Biochemist: The target is the cell division protein ZapA from Rhodospirillales.

Target sequence: MAQVNVTINGRHYDVACDDGQEEHLMKLAAFVDDRVAVLKQSVGSLSESHLMMMASLMIADELDEALIQLEEVQEGAASPKPSDHEGTATGPNPLEEKAANALEACASRLESIATRLEGA

Starting minibinder sequence: SVRRRLEEVKAKLKRAREENEKASLKSSDEDIKAKFKFIDYMLSRIGSDLAAIQAAYDAGGPDSPRRVARMSERLLRRIIIYEAMIAELLS

Computed backbone of the complex, before any changes:
Amino acid sequence: MAQVNVTINGRHYDVACDDGQEEHLMKLAAFVDDRVAVLKQSVGSLSESHLMMMASLMIADELDEALIQLEEVQEGAASPKPSDHEGTATGPNPLEEKAANALEACASRLESIATRLEGA
Amino acid sequence: SVRRRLEEVKAKLKRAREENEKASLKSSDEDIKAKFKFIDYMLSRIGSDLAAIQAAYDAGGPDSPRRVARMSERLLRRIIIYEAMIAELLS
């Protein structure tokens, strides 16, 4: 077992890790610290807990995007999955309905964002 | 329909970007302007996603409905996160 000291937002943490994982853990900590630094530059003074929460959300969004891109690559490398959907288009198209519902929710949330910005 | 919904999302995004610009112009404080610059970055990212969805829809073909649905649901998840971040920035 090894231990590394990492720095995030100017705060030091001693983190235990398996032998041989020290460089990887330091790289991950630097990645997190870079996001925190970008946010700190943009938001001025926030409490540390709010700053870390926003950095966590930003990283989670990046992960979600990477996972979707991975699914696309894996589906492109594997045989197509035609039976993942109902196999016919005889009724309402479930994929078009799914897309329309998601987009309707997008529009509603963007309207909410606009209203918040208007009221500032 | 997907086409109509895409037009609605584009209109709402345009309004959000306009309101963000108006809010930014109300202040000469650099820290406050930096917040609105970051919000504009997030809204610009949504715009890029929306353009990609439009392109997938326009391309058509047997795979278009699957791609459009996947991309639309991903965009919704992004907007949910960005909405929370914007609320925090404005609080």
């Amino acid at each position: 077992m090894a231990q590394v000291n990492v720095t995030i937002n100017g705060r030091h943490y001693d983190v235990a890790c398996d032998d041989g994982q020290e460089e990887h853990l330091m790289k991950l900590a630097a990645f997190v610290d870079d996001r925190v630094a970008v946010l700190k530059q943009s938001v001025g003074s926030l409490s540390e807990s709010h700053l870390m929460m926003m950095a966590s959300l930003m990283i989670a969004d990046e992960l979600d995007e990477a996972l979707i891109q991975l699914e696309e690559v894996q589906e492109g490398a594997a045989s197509p999955k035609p039976s993942d959907h109902e196999g016919t288009a005889t009724g309402p198209n479930p994929l078009e309905e799914k897309a329309a519902n998601a987009l309707e929710a997008c529009a509603s949330r963007l309207e909410s964002i606009a209203t918040r910005l208007e009221g500032a | 329909s997907v086409r109509r919904r895409l037009e609605e999302v584009k209109a709402k995004l345009k309004r959000a970007r306009e309101e963000n610009e108006k809010a930014s112009l109300k202040s000469s404080d650099e820290d406050i302007k930096a917040k609105f610059k970051f919000i504009d970055y997030m809204l610009s990212r949504i715009g890029s996603d929306l353009a990609a969805i439009q392109a997938a829809y326009d391309a058509g073909g047997p795979d278009s409905p699957r791609r459009v649905a996947r991309m639309s649901e991903r965009l919704l998840r992004r907007i949910i996160i960005y909405e929370a971040m914007i609320a925090e920035l404005l609080s």

Structural biologist: All the structures and binding effects we discuss are computed, and none is measured.

Biochemist: The first trial is Arg74Phe, in the binder's third helix. The arginine forms salt bridges with the target's Asp61 and Asp64, hydrogen bonds to the Asp61 backbone and lies against Glu65. What happens?

Structural biologist: The swap is predicted to be harmless, but brings no gain, so the starting design remains the running best. Phenylalanine gives up the polar bonds and rests against the target's Asp64, Glu65 and Ile68. The added nonpolar contact may offset the lost charge pairing.

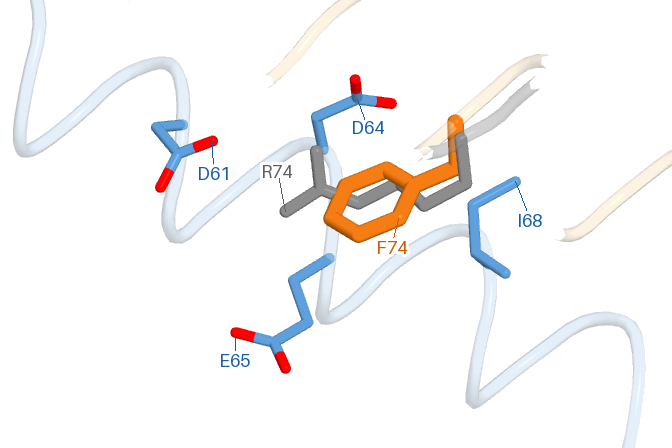
Arg74Phe beside the target's Asp61, Asp64, Glu65 and Ile68, with the old side chain gray, the new one orange and target residues blue. These views use one predicted model apiece and draw its polar contacts as dashes; the text goes by what most predictions agree on, which may be fewer bonds.

Biochemist: On the same helix, Ile79 sits against the target's Cys106, Arg109 and Leu110. How does Ile79Tyr fare?

Structural biologist: It ranks worse and is dropped. Tyrosine still meets Arg109 and Leu110, and hydrogen bonds to the Arg109 backbone, but loses Cys106. Elsewhere, the binder's Ile39 parts from the target's Leu117. The long ring probably fits poorly where a compact side chain nestles between helices.

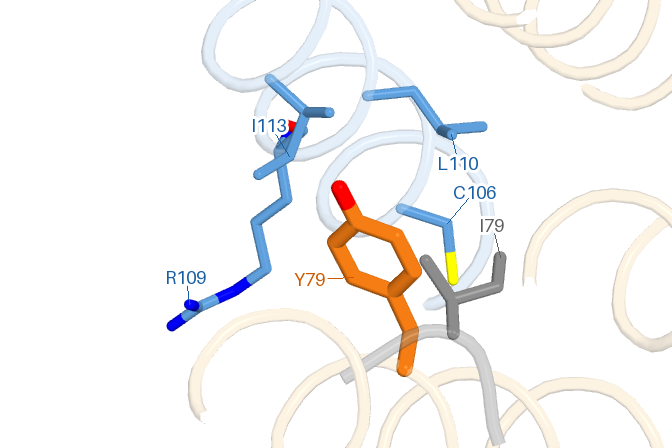
Ile79Tyr with the target's Cys106, Arg109, Leu110 and Ile113.

Biochemist: In the binder's first helix, Arg15 touches the target's Ala114 and forms a salt bridge with Glu118. What about Arg15Ile?

Structural biologist: The ranking hardly moves, and arginine stays. Isoleucine only grazes Ala114, the salt bridge disappears, and the binder's Glu19 and Leu90 slip off the target's Leu117. The bridge may be worth little because water competes for exposed charges.

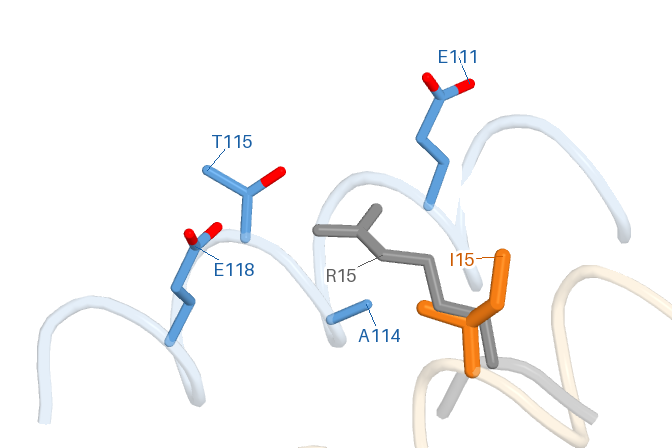
Arg15Ile with the target's Glu111, Ala114, Thr115 and Glu118.

Biochemist: Its neighbor Ala16 also rests on the target's Ala114. What does Ala16Gly do?

Structural biologist: The calculation is indifferent, so the swap is not kept. Glycine makes only faint contact with the target's Ala114 and Leu117. The methyl group apparently contributes little, though small shifts elsewhere could mask its loss.

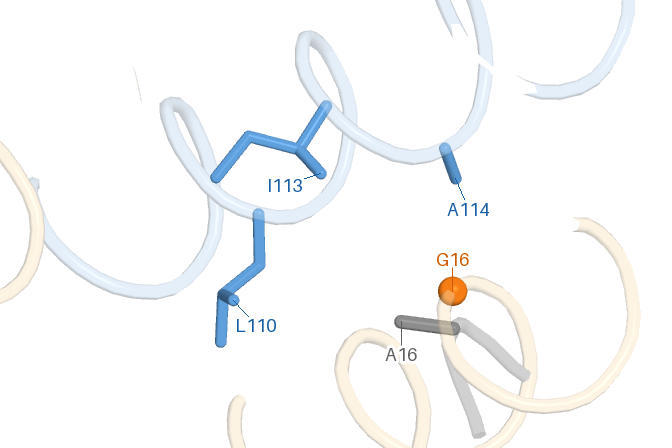
Ala16Gly with the target's Leu110, Ile113 and Ala114.

Biochemist: A turn along, the binder's Glu19 lies against the target's Leu117 and Glu118, which puts like charges close together. And Glu19Asp?

Structural biologist: Predicted binding is essentially unchanged, and glutamate remains. The shorter aspartate loses the close packing but is still near Glu118. Any repulsion presumably persists, so this trial does not test removing the charge.

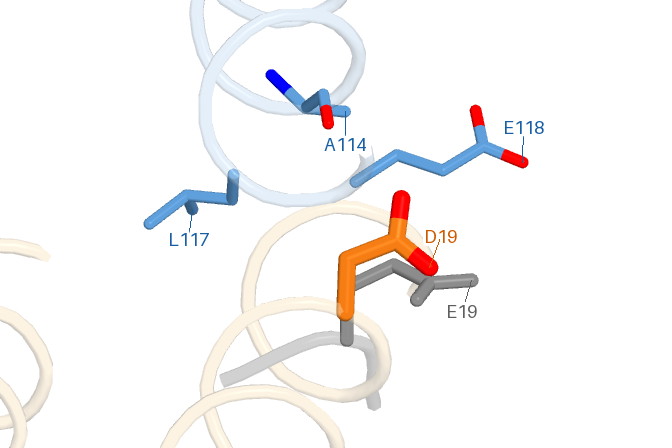
Glu19Asp with the target's Ala114, Leu117 and Glu118.

Biochemist: Phe36, in the binder's second helix, leans on the target's Leu117. How does Phe36Tyr compare?

Structural biologist: It ranks level with the running best and is set aside. Tyrosine keeps the Leu117 contact. The ring probably does the work in both, since the hydroxyl finds no bonding partner on the target.

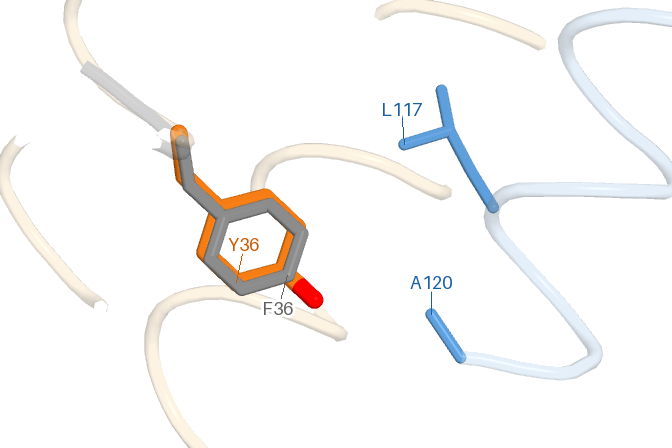
Phe36Tyr with the target's Leu117 and Ala120.

Biochemist: Near the end of the binder's third helix, Leu90 contacts the target's Arg116 and Leu117. What comes of Leu90Thr?

Structural biologist: This is predicted to be harmless, with no gain to carry forward. Threonine keeps Arg116 and lets go of Leu117. Several other binder side chains surround Leu117, which may make this contact dispensable.

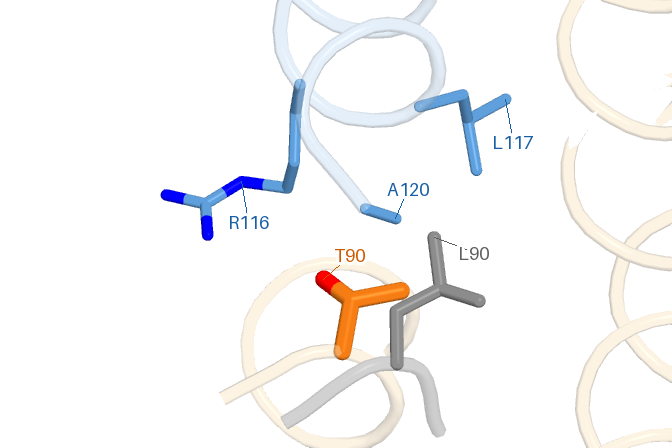
Leu90Thr with the target's Arg116, Leu117 and Ala120.

Biochemist: The binder's Glu73, on that helix too, lies along the target's Lys98. What is the prediction for Glu73Trp?

Structural biologist: Neither favored nor disfavored, so glutamate stays. Tryptophan covers the target's Lys98 and Ala102 and hydrogen bonds to the Lys98 backbone. There is evidently room for bulk, but the gain may be offset by losing a negative charge near lysine.

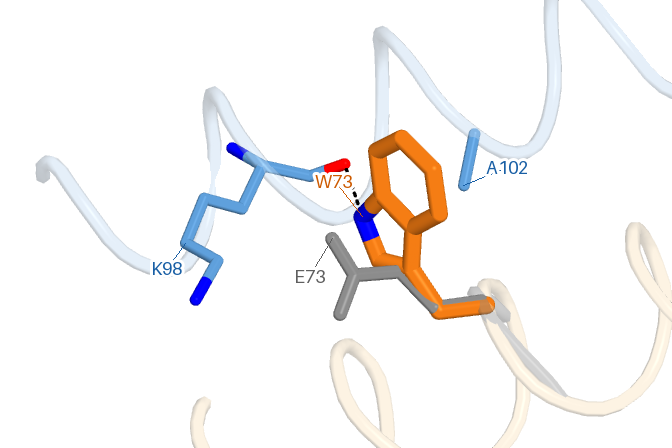
Glu73Trp with the target's Lys98 and Ala102.

Biochemist: Next door, the binder's Ser72 touches the target's Ala99 and Leu103. How about Ser72Ala?

Structural biologist: It makes no appreciable difference to the ranking and is not adopted. Alanine retains Leu103 and loses Ala99. The serine has no hydrogen bond to the target, so either small residue seems to serve.

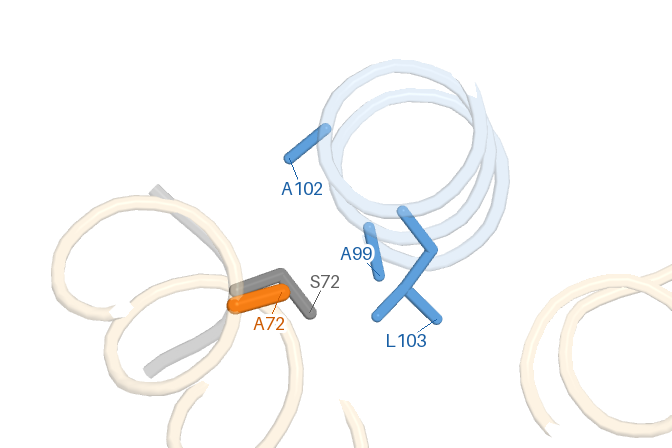
Ser72Ala with the target's Ala99, Ala102 and Leu103.

Biochemist: Back to the binder's Arg15, with its Ala114 contact and Glu118 salt bridge on the target. What does Arg15Met give?

Structural biologist: An equally good predicted binder, so the running best stands. Methionine just brushes Ala114. Both a branched and a flexible nonpolar residue now match arginine, which suggests the charge here is optional.

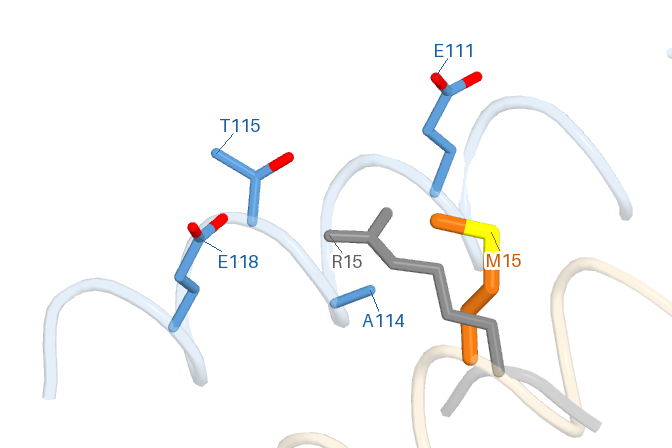
Arg15Met with the target's Glu111, Ala114, Thr115 and Glu118.

Biochemist: At the start of the binder's first helix, Val2 meets the target's Glu96. And Val2Thr?

Structural biologist: The calculation treats it as neutral, and valine is retained. Threonine skims the target's Glu96, Ala99, Ala100 and Leu103. It has much the same shape as valine, and a hydroxyl is probably easy to accommodate at the rim of the interface.

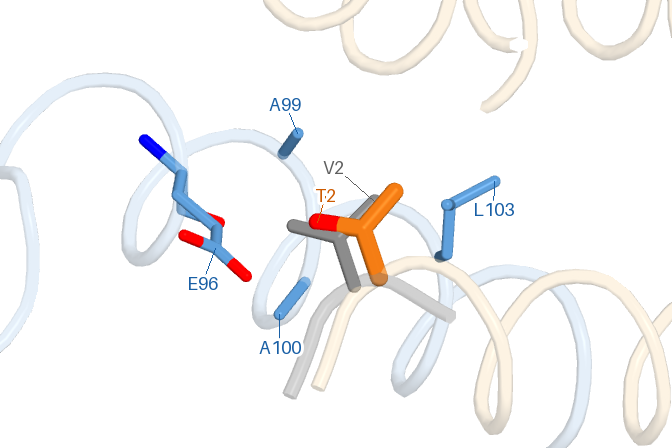
Val2Thr with the target's Glu96, Ala99, Ala100 and Leu103.

Biochemist: Toward the other end of that helix, Ala23 scarcely reaches the target's Leu117. What happens with Ala23Val?

Structural biologist: It ranks alongside the starting design, which is still the running best. Valine reaches Ala120, the last residue of the target chain, while the binder's Glu19 loses Leu117. A contact with a possibly mobile chain end may add little.

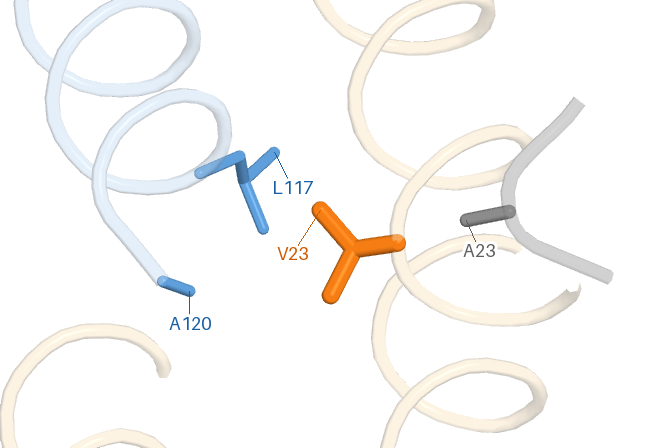
Ala23Val with the target's Leu117 and Ala120.

Biochemist: Met71, in the binder's third helix, has no consistent contact with the target. What does Met71Gly do?

Structural biologist: It is predicted to improve binding, and becomes the running best. Glycine has no consistent target contact either, so the contacts do not explain the result. Removing the side chain might let the binder's helices settle differently, but that is a guess, and glycine usually destabilizes a helix.

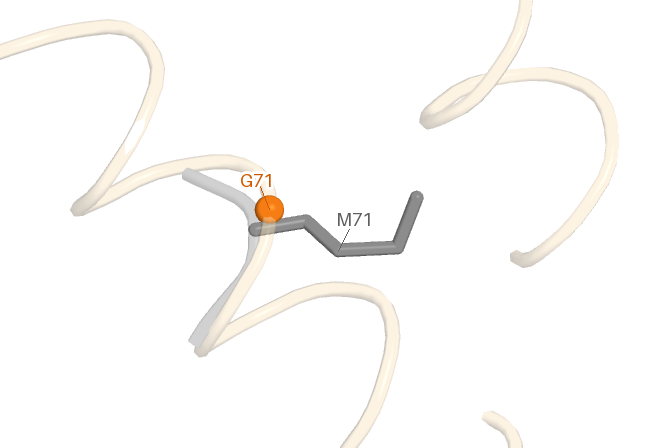
Met71Gly, with no target residue close enough to be drawn.

Biochemist: With Gly71 in place, consider Ile46Val in the binder's second helix. The isoleucine makes only glancing contact with the target's Leu110.

Structural biologist: The calculation disfavors it, and isoleucine stays. Valine touches Leu110 just as lightly, but the binder's Arg70 loses its packing against the target's Ile68 and Glu72, and its Arg74 loses the hydrogen bond to the target's Asp61 backbone. Although other contacts form, the missing methyl group may loosen the binder's core and shift the third helix.

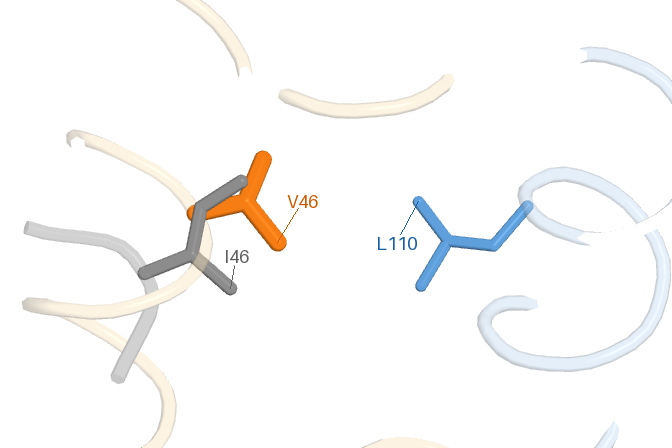
Ile46Val with the target's Leu110.

Biochemist: On the third helix, the binder's Leu76 lies against the target's Ala105 and Cys106. How does Leu76Thr fare?

Structural biologist: It is a far poorer predicted binder and is discarded. Threonine hydrogen bonds to the backbone of the target's Ala102, but loses both original contacts, and the binder's Arg74 no longer bonds to the target's Asp61. Leucine probably fills the space over those small target residues, which a short, polar side chain cannot do.

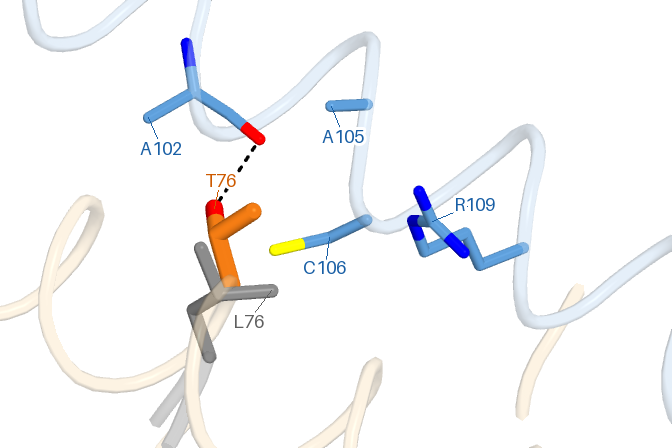
Leu76Thr with the target's Ala102, Ala105, Cys106 and Arg109.

Biochemist: The binder's Arg70 stretches across the target's Ile68 and Glu72 and pairs with Glu75. What about Arg70Asp?

Structural biologist: That is predicted to impair binding, so arginine is kept. Aspartate holds no lasting contact with the target, and the binder's Arg74 again loses its bonds to the target's Asp61. A short, negative side chain likely suits this acidic stretch poorly, though length and charge change together and cannot be separated.

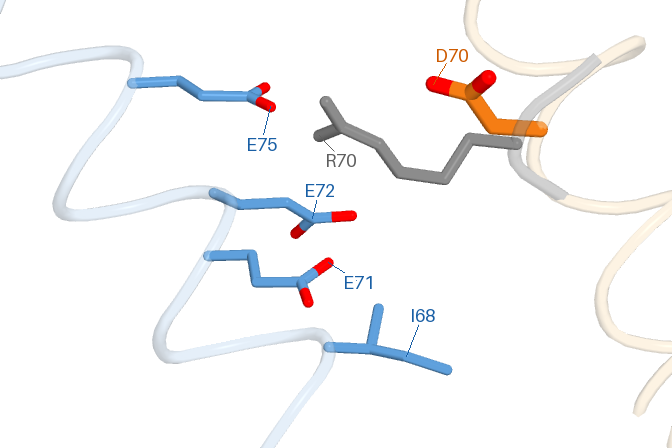
Arg70Asp with the target's Ile68, Glu71, Glu72 and Glu75.

Biochemist: Farther along that helix, Glu88 hydrogen bonds to the target's His50 and touches Met53 and Met54. What does Glu88Ile give?

Structural biologist: It ranks better and joins Gly71 in the running best. Isoleucine contacts the same residues without the hydrogen bond, and a nonpolar side chain probably suits the methionines better than a carboxylate does. Changes elsewhere may contribute: the binder's Asp31 hydrogen bonds to the target's Ser45, and its Lys35 to the backbone of the target's Val43 and Ser45. Some packing against the target's Arg109 and Arg116 is lost.

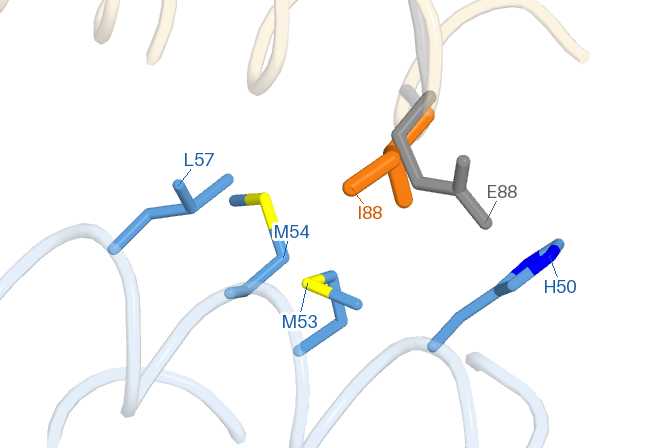
Glu88Ile with the target's His50, Met53, Met54 and Leu57.

Biochemist: In the binder's second helix, Ile39 rests against the target's Leu117. How does Ile39Met compare?

Structural biologist: It is predicted to be harmless but no better, so isoleucine remains. Methionine keeps Leu117, while the binder's Asp31 and Leu89 settle against the target's Ser45 and Leu46, respectively. Either nonpolar shape seems adequate here.

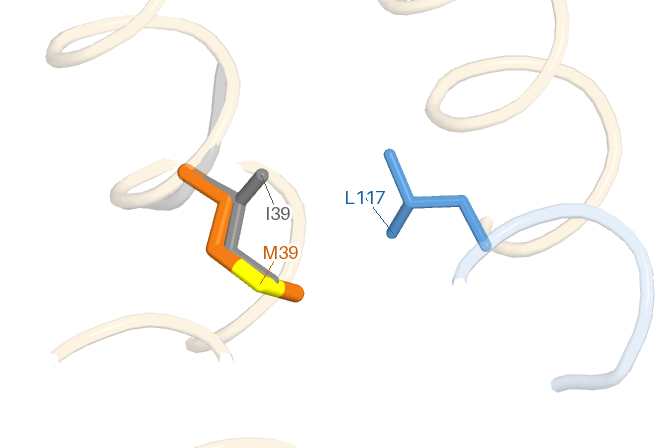
Ile39Met with the target's Leu117.

Biochemist: Glu8, in the binder's first helix, only just reaches the target's Ala107. And Glu8Leu?

Structural biologist: The ranking stays about where it is, and the swap is left out. Leucine sits more firmly against Ala107, but covering an alanine at the edge probably buries too little surface to matter.

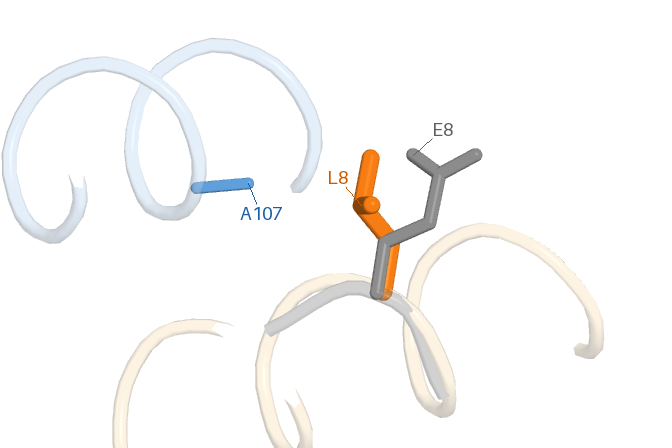
Glu8Leu with the target's Ala107.

Biochemist: Which design comes out best overall?

Structural biologist: The one carrying Met71Gly/Glu88Ile. It ranks far better than the start, and its interface is predicted with confidence.

Final sequence: SVRRRLEEVKAKLKRAREENEKASLKSSDEDIKAKFKFIDYMLSRIGSDLAAIQAAYDAGGPDSPRRVARGSERLLRRIIIYEAMIAILLS

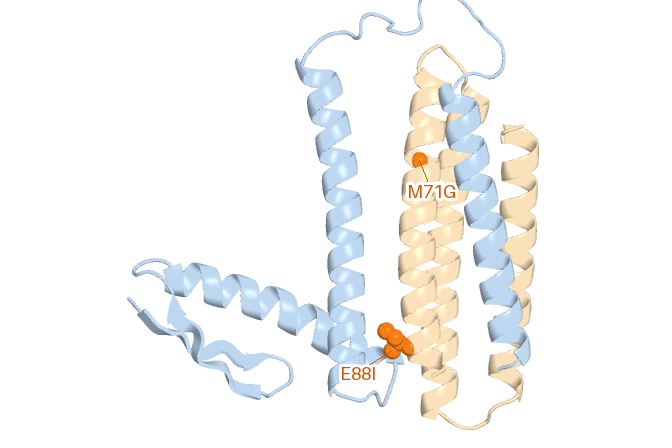
The final complex, with the target pale blue, the binder pale orange and the changed positions, Met71Gly/Glu88Ile, as orange spheres.

Biochemist: So what does this target want from a binder?

Structural biologist: The predictions favor nonpolar side chains of fitting size along the target's last helix, from Leu103 through Cys106 and Leu110 to Leu117. The binder's Leu76 and Ile79 appear central: avoid a short, polar residue at the first and a bulky aromatic at the second, even if it adds a hydrogen bond. The binder's Leu6, Val9, Leu13, Leu75 and Ile86 line this surface too, though no trial tests them.

At the target's His50, Met53 and Met54, the calculation prefers isoleucine to glutamate at binder position 88. Facing the acidic stretch from Asp61 to Glu75, it favors arginine over aspartate at binder position 70, while position 74 also accepts phenylalanine. Away from the main contacts, it favors keeping the binder's Ile46 untrimmed and, for unclear reasons, glycine at 71. Peripheral binder positions such as 2, 8, 15, 23 and 90 tolerate the swaps tried, and extra contact there brings no predicted gain.